# Side-chain swaps in a nanobody against an ArsR family regulator

The target was an ArsR family transcriptional regulator from Comamonadaceae.

Target sequence: MEPALSDALAGHDSTGRTSRTSPIPLNVAAGFLQAMASPVRLRVIAALRGQEKNVSQLLAEIPSSQPNMSQHLAMLHKAGIVKRRRQGASMYYSIADGDAGDMCLGVCAQIF

Starting nanobody, numbered sequentially: EVQLVESGGGLVQAGGSLRLSCVASGIDISKRAMAWYRQPPGNERDWVATIMSQLTFYADSVKGRFTVSRDNAKNTLYLQMNSLEPEDTATYYCWDWRTQIWGQGTLVTVSS

The predicted pose of the binder on its target:
Amino acid sequence: MEPALSDALAGHDSTGRTSRTSPIPLNVAAGFLQAMASPVRLRVIAALRGQEKNVSQLLAEIPSSQPNMSQHLAMLHKAGIVKRRRQGASMYYSIADGDAGDMCLGVCAQIF
Amino acid sequence: EVQLVESGGGLVQAGGSLRLSCVASGIDISKRAMAWYRQPPGNERDWVATIMSQLTFYADSVKGRFTVSRDNAKNTLYLQMNSLEPEDTATYYCWDWRTQIWGQGTLVTVSS
Repeated sequence: MEPALSDALAGHDSTGRTSRTSPIPLNVAAGFLQAMASPVRLRVIAALRGQEKNVSQLLAEIPSSQPNMSQHLAMLHKAGIVKRRRQGASMYYSIADGDAGDMCLGVCAQIF
Repeated sequence: EVQLVESGGGLVQAGGSLRLSCVASGIDISKRAMAWYRQPPGNERDWVATIMSQLTFYADSVKGRFTVSRDNAKNTLYLQMNSLEPEDTATYYCWDWRTQIWGQGTLVTVSS
């Protein structure tokens, strides 16, 4: 059983009210998509599909500064799109396996 | 099997506060998009609030007064309701997006 993004948008009318079977309102869906709405964050998501990476590994693939990358990773983590695991002095990131991570992978499968 | 059980409803004076609980079993709520809905007497079920990871979303009618949160250790979703108004009178339902399952509801009555 998995919710698809299309199911999250189904049954919701333009007033923001949901019907008896409606999923998450469109303003909730828009807020989630806004968390992904950055070329840098989309490149991070692509780089983390199927593997975990630390900040140094991400910076090797994605032009940015360490503070900017850390800020983008914090935004993705807050949205539940990525999870993190500490190993020694390094923090490793990967796509989270909850609802937000699953929705992100579903959207990315349609784009990339 | 997923079950959602709401509690904490009751009679409260306008301006008062109440906290609703939704105890979940069969799912790990820390990874779920979950929501509160309410059904005023004689009306359709309306969206109240959603939590997804650390992101929270609220209907305009409750912003600043209601707070959705969760306690992952107790696998429990909360709705803190402050500055209650008679228009908040409704049966409140907990909802899990992935399974589309509703709780049984808990009645909140706000008297003027």

All structures and outcomes described here were computed, and none was measured.

## Trial 1

The variant with R to K at position 32, F to M at position 57 and W to L at position 97 was, by the model's reckoning, a weaker binder than the starting design. Binder F57 had contacted target V28 and G31, and binder W97 target I24, D99 and M103. Losing these rings may have mattered, but the variant could not be placed reliably.

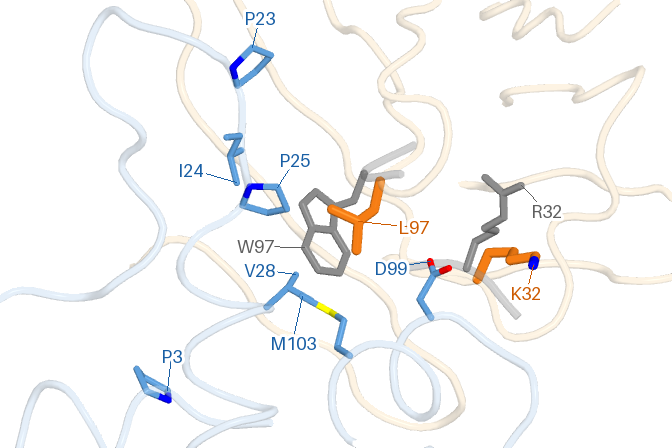
Swaps W to L at position 97 and R to K at position 32 near target I24, D99 and M103 (old side chains gray, new orange, target blue). Here and below, any dashes link polar atoms that lie close in one sampled model; the description keeps to bonds found in a majority of the models.

## Trial 2

With W to Y at position 97, predicted engagement with the target intensified. The binder repositioned, and its smaller ring kept target I24 while exchanging D99 and M103 for P23. Tyrosine perhaps fitted this loop better. The variant became the incumbent.

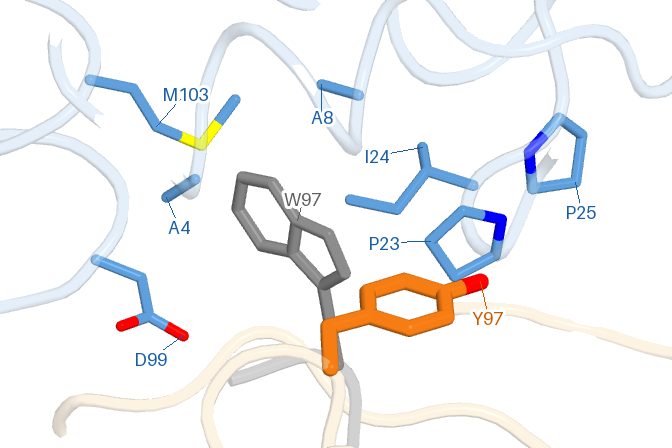
W to Y at position 97, near target P23, I24, D99 and M103.

## Trial 3

Combining R to Y at position 32, A to P at position 59 and R to Y at position 98 gave a large predicted regression from the incumbent. Binder R32 and A59 had been peripheral, whereas R98 had formed salt bridges with target D99 and D102. No dependable complex emerged, and no single swap could be blamed.

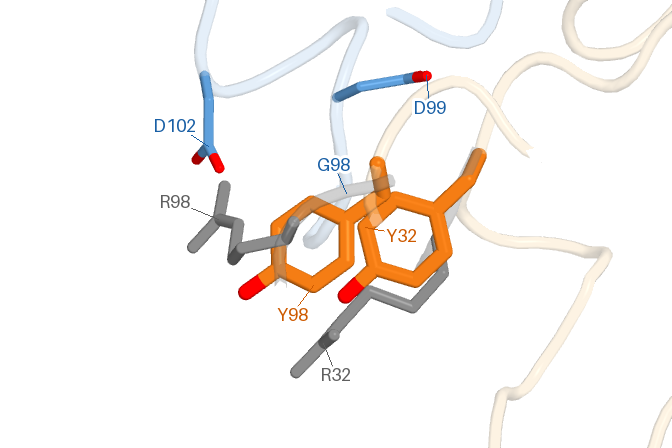
R to Y at positions 98 and 32, near target D99 and D102.

## Trial 4

The swap A to I at position 33 was predicted to give far tighter binding. The backbone hydrogen bond to target D99 persisted as the binder resettled, and isoleucine added packing against that residue. Its branched hydrocarbon plausibly filled space that alanine had left empty. The swap was carried forward.

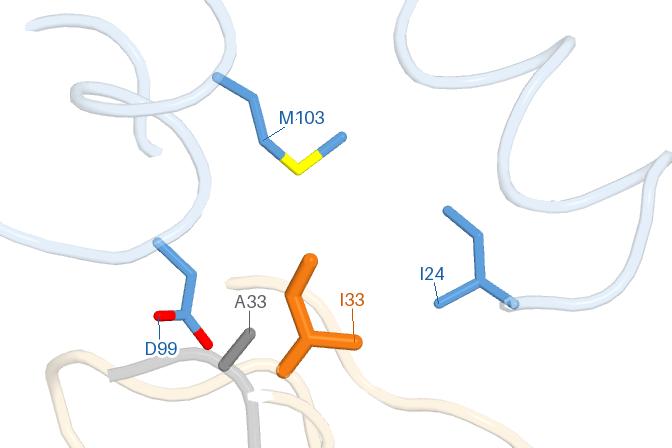
A to I at position 33, near target I24, D99 and M103.

## Trial 5

Placed in the incumbent, Q to E at position 54 left modelled binding about where it was. A hydrogen bond to target H77 disappeared, but packing and backbone hydrogen bonding with target K78 remained, suggesting that the lost bond contributed little. The swap was not retained.

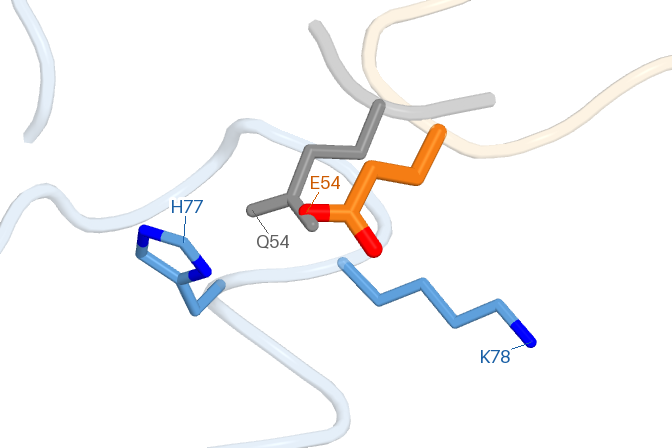
Q to E at position 54, near target H77 and K78.

## Trial 6

Swapping R to S at position 98 kept predicted affinity roughly unchanged. Salt bridges with target D99 and D102 gave way to a hydrogen bond with D99, so a small polar group apparently sufficed beside this acidic patch. The incumbent kept arginine.

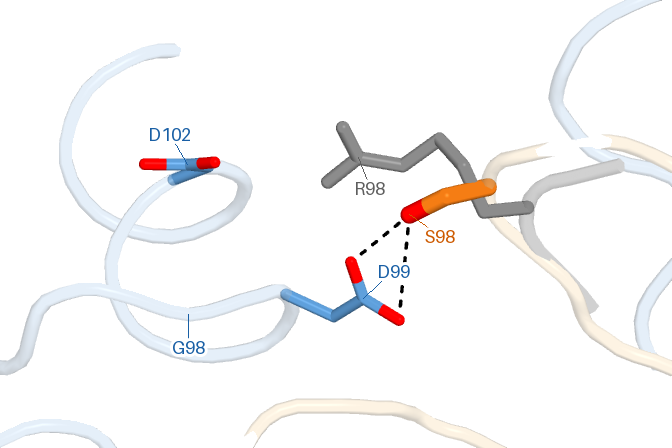
R to S at position 98, near target D99 and D102.

## Trial 7

The variant with R to L at position 32 was computed to bind about as well as the incumbent, which stayed. Either residue only grazed target D99. The binder moved, giving its Y97 contacts with target P23, D99 and M103 and separating its D96 from the like-charged target D99, without evident net benefit.

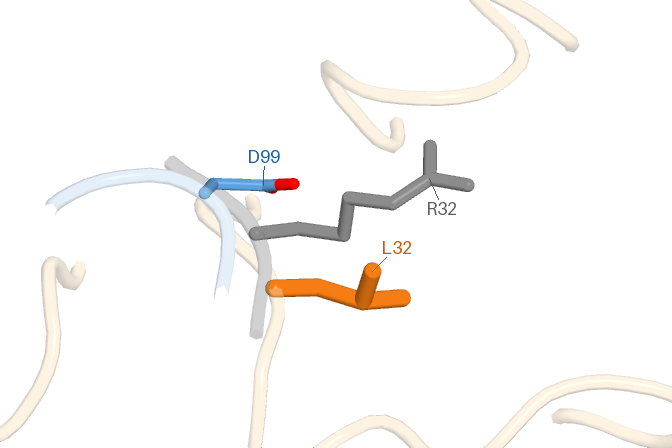
R to L at position 32, near target D99.

## Trial 8

With T to G at position 50, Q to E at position 54 and F to Y at position 57, modelled engagement strengthened. Glycine largely relinquished target V28, which binder I33 and M52 now reached, possibly because room had opened. Binder Y57 kept target V28 and G31 and added N27. Individual contributions were unresolved, and all three swaps entered the incumbent.

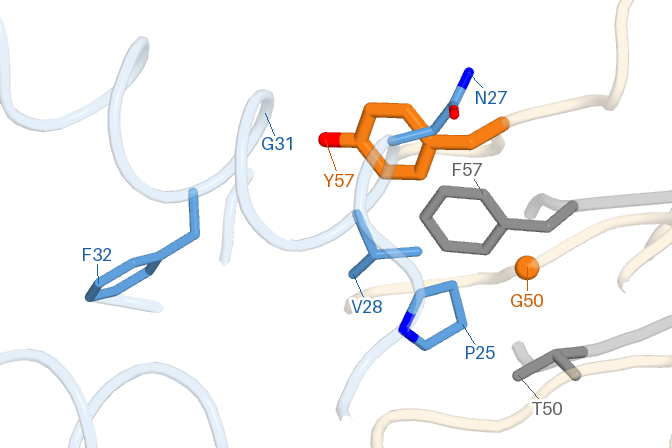
F to Y at position 57 and T to G at position 50, near target N27, V28 and G31.

## Trial 9

Together, I to A at position 33, Y to F at position 57 and Y to W at position 97 produced a large computed setback. Alanine lost isoleucine's contacts with target I24, V28 and M103, whereas phenylalanine kept its predecessor's partners and tryptophan regained target D99 and M103. Trials 2 and 4 suggested that the reversions at positions 33 and 97 both contributed.

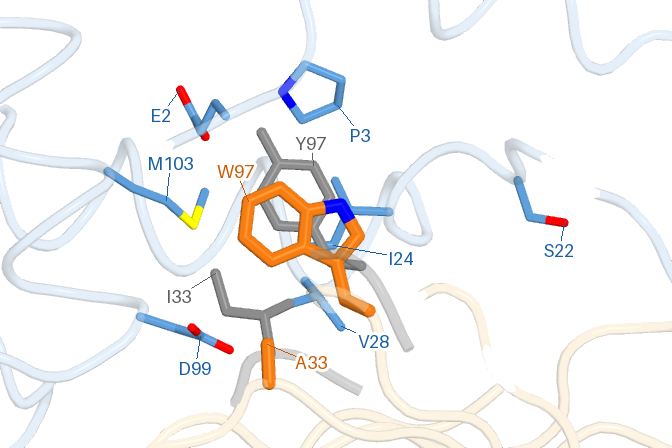
Y to W at position 97 and I to A at position 33, near target I24, V28, D99 and M103.

## Trial 10

The swaps G to D at position 50, Y to T at position 58 and R to L at position 98 were predicted to loosen binding. Aspartate lay against nonpolar target P25 and V28, probably a poor setting for a charge. Leucine lost the salt bridges to target D99 and D102, and threonine a marginal contact with target N27. In the altered orientation, binder W47 also left target P25 and N27.

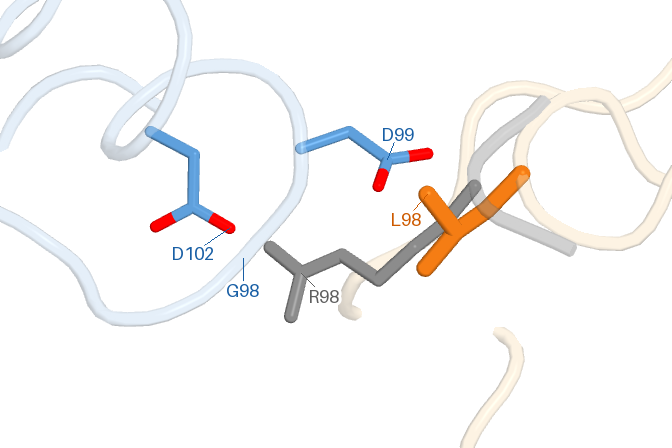
R to L at position 98, near target D99 and D102.

## Trial 11

Introduced into the incumbent, S to G at position 53 shifted predicted binding favorably and was kept. Serine had hydrogen-bonded to the backbone of target K78 and G80 and rested against A79; glycine merely skimmed them. Binder K31 regained packing with target D97. The local losses did not explain the gain, although glycine may have eased backbone strain.

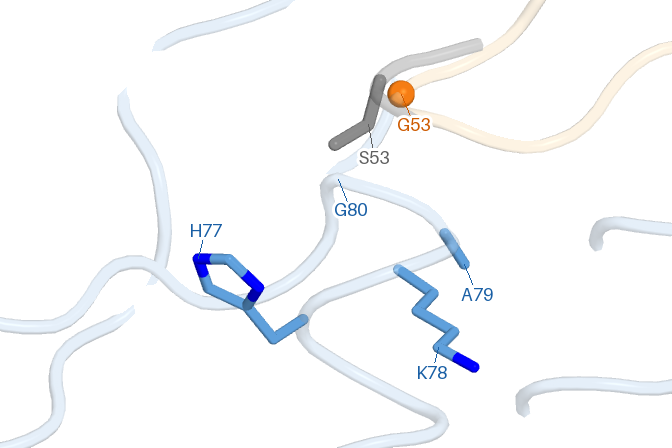
S to G at position 53, near target K78, A79 and G80.

## Trial 12

Changing Y to L at position 57 lowered expected affinity. Leucine retained target N27 and V28 but lost G31, where the absence of a side chain may favor a flat ring against the helix. Elsewhere, binder L55 gained a backbone hydrogen bond with target K78, and binder K31 lost packing with target D97.

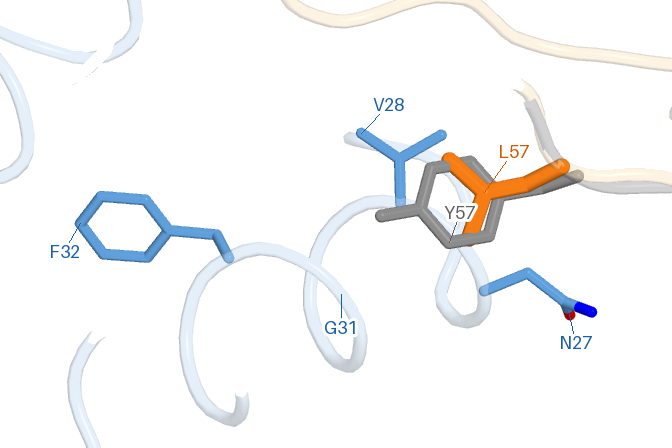
Y to L at position 57, near target N27, V28 and G31.

## Trial 13

The variant with I to Y at position 33 was modelled as a weaker binder than the incumbent. Tyrosine preserved the backbone bond to target D99 and contacted target I24, P25 and V28. However, the binder moved, its M52 losing target V28 and its Y57 losing target N27 and G31. The ring was perhaps too bulky here.

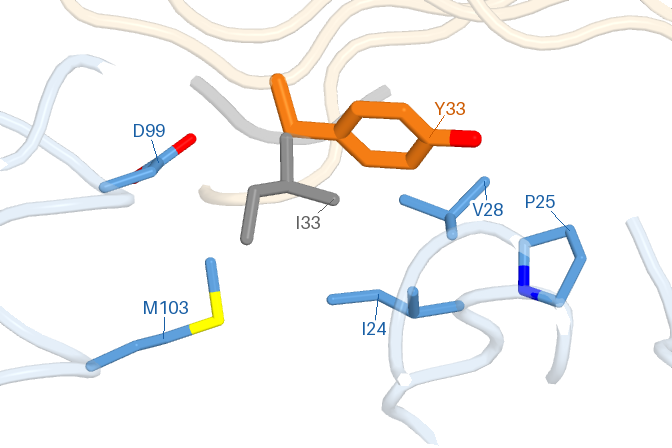
I to Y at position 33, near target I24, P25, V28 and D99.

## Trial 14

With A to R at position 35, predicted engagement faded sharply. Alanine had only brushed target P25, and the variant had no trustworthy bound arrangement. A long, charged side chain probably could not be accommodated beside that proline.

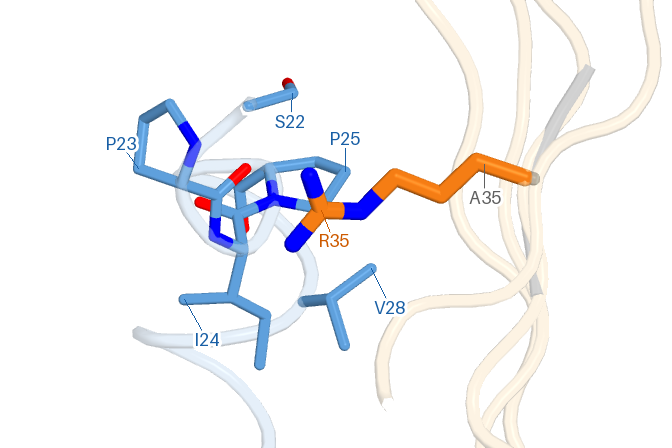
A to R at position 35, overlaid on the incumbent's pose near target P23, I24 and P25.

## Trial 15

Combining I to S at position 33, M to V at position 52 and Q to G at position 100 caused a large predicted regression. Binder I33 had contacted target I24, V28 and D99; binder M52, target V28, F32, A79 and A100; and binder Q100, target T21 and S22. Shortening all three presumably removed much packing, though no reliable structure confirmed this.

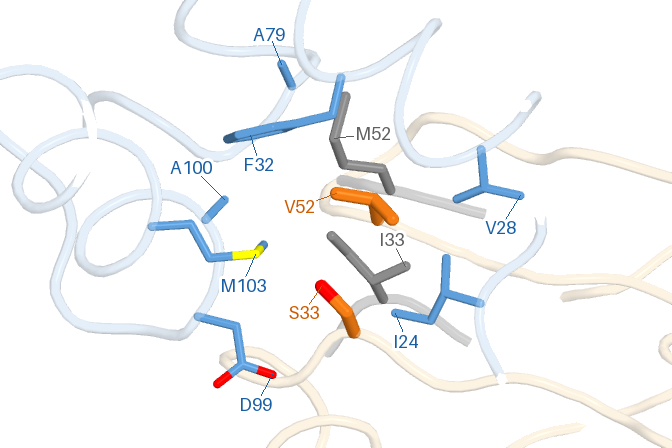
M to V at position 52 and I to S at position 33, near target I24, V28 and F32.

## Trial 16

With I to R at position 33, Y to V at position 57 and R to S at position 98, binding was expected to be far looser. The new contacts could not be established. Serine alone had been tolerated in trial 6, so the likelier causes were a charge beside target I24 and V28 and loss of the ring over target G31.

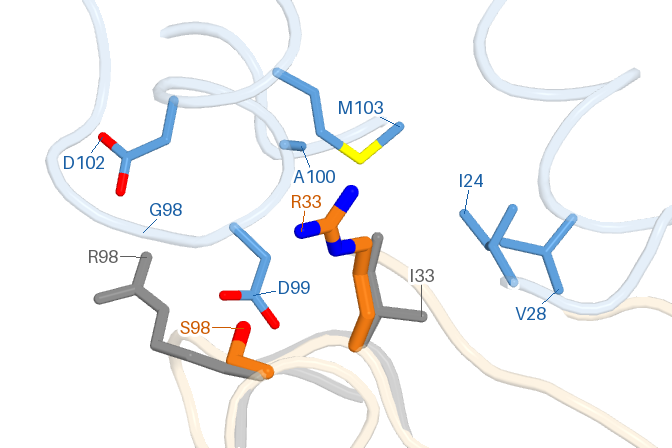
I to R at position 33 and R to S at position 98, overlaid on the incumbent's pose near target I24, V28, D99 and D102.

## Trial 17

Placed in the incumbent, G to F at position 53, E to Q at position 54 and Q to T at position 100 shifted computed binding unfavorably. Phenylalanine lay along target H77 to G80, and binder Q54 retained target K78, but threonine lost target T21 and S22. That loss, or the accompanying reorientation, may have outweighed the added packing.

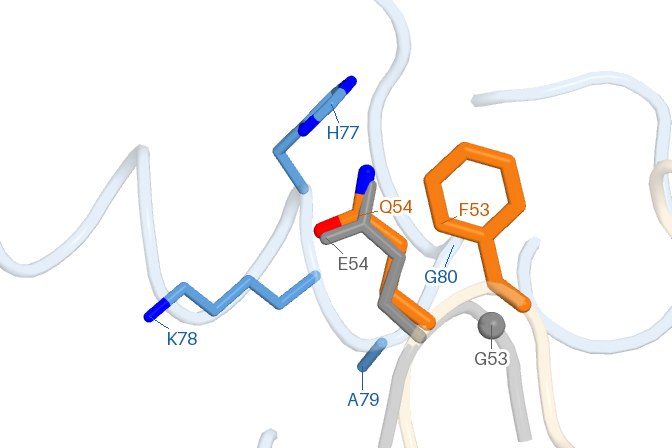
G to F at position 53 and E to Q at position 54, near target H77 to G80.

## Trial 18

Alone, E to Q at position 54 left predicted affinity essentially unchanged and was not adopted. Both residues made the same packing and backbone hydrogen bond with target K78. This pointed to the accompanying swaps as the causes in trials 8 and 17.

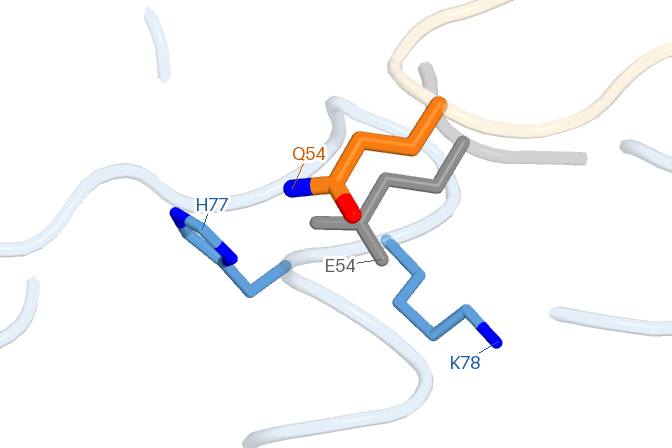
E to Q at position 54, near target H77 and K78.

## Trial 19

The variant with M to W at position 52 was, by the model's reckoning, a far weaker binder. Tryptophan kept target V28 and F32 but exchanged A79 and A100 for I24, A29 and M103. Its bulk seemingly displaced the binder, whose I33, Y57 and W95 lost target I24, N27 and S22, respectively.

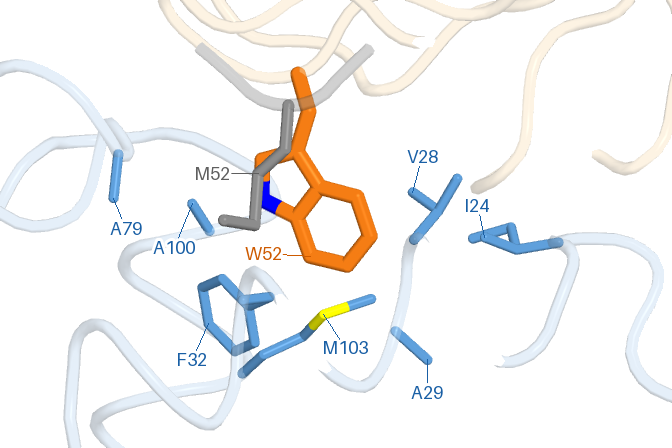
M to W at position 52, near target V28, F32, A79 and A100.

## Final design and target preferences

The best design came from trial 11 and was predicted to bind far better than the start. It carried I33, G50, G53, E54, Y57 and Y97 as new residues.

Final sequence: EVQLVESGGGLVQAGGSLRLSCVASGIDISKRIMAWYRQPPGNERDWVAGIMGELTYYADSVKGRFTVSRDNAKNTLYLQMNSLEPEDTATYYCWDYRTQIWGQGTLVTVSS

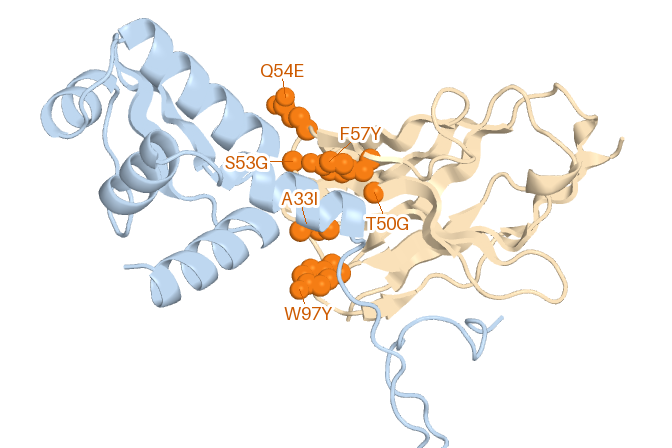
The final complex, with the target pale blue, the binder pale orange and side chains differing from the start as orange spheres.

The predictions favored medium-sized hydrophobic side chains at the center of the interface: binder I33 against target I24, V28 and D99, and binder M52 against target V28, F32, A79 and A100. Around these, they favored an aromatic ring at binder position 57, tyrosine over tryptophan at 97, and glycine at 53. Glycine at 50 was supported only in combination.

Binder K31 and R98 paired with the target's acidic D97, D99 and D102, although serine served about equally at binder position 98 and K31 was never varied. Binder position 54 accepted glutamine or glutamate, and position 32 arginine or leucine.

In the binder, the predictions disfavored large rings at 33 and 52, alanine at 33, arginine at 35 and leucine at 57. Combined swaps also cautioned, less certainly, against charge at 33 or 50, facing the target's nonpolar patch.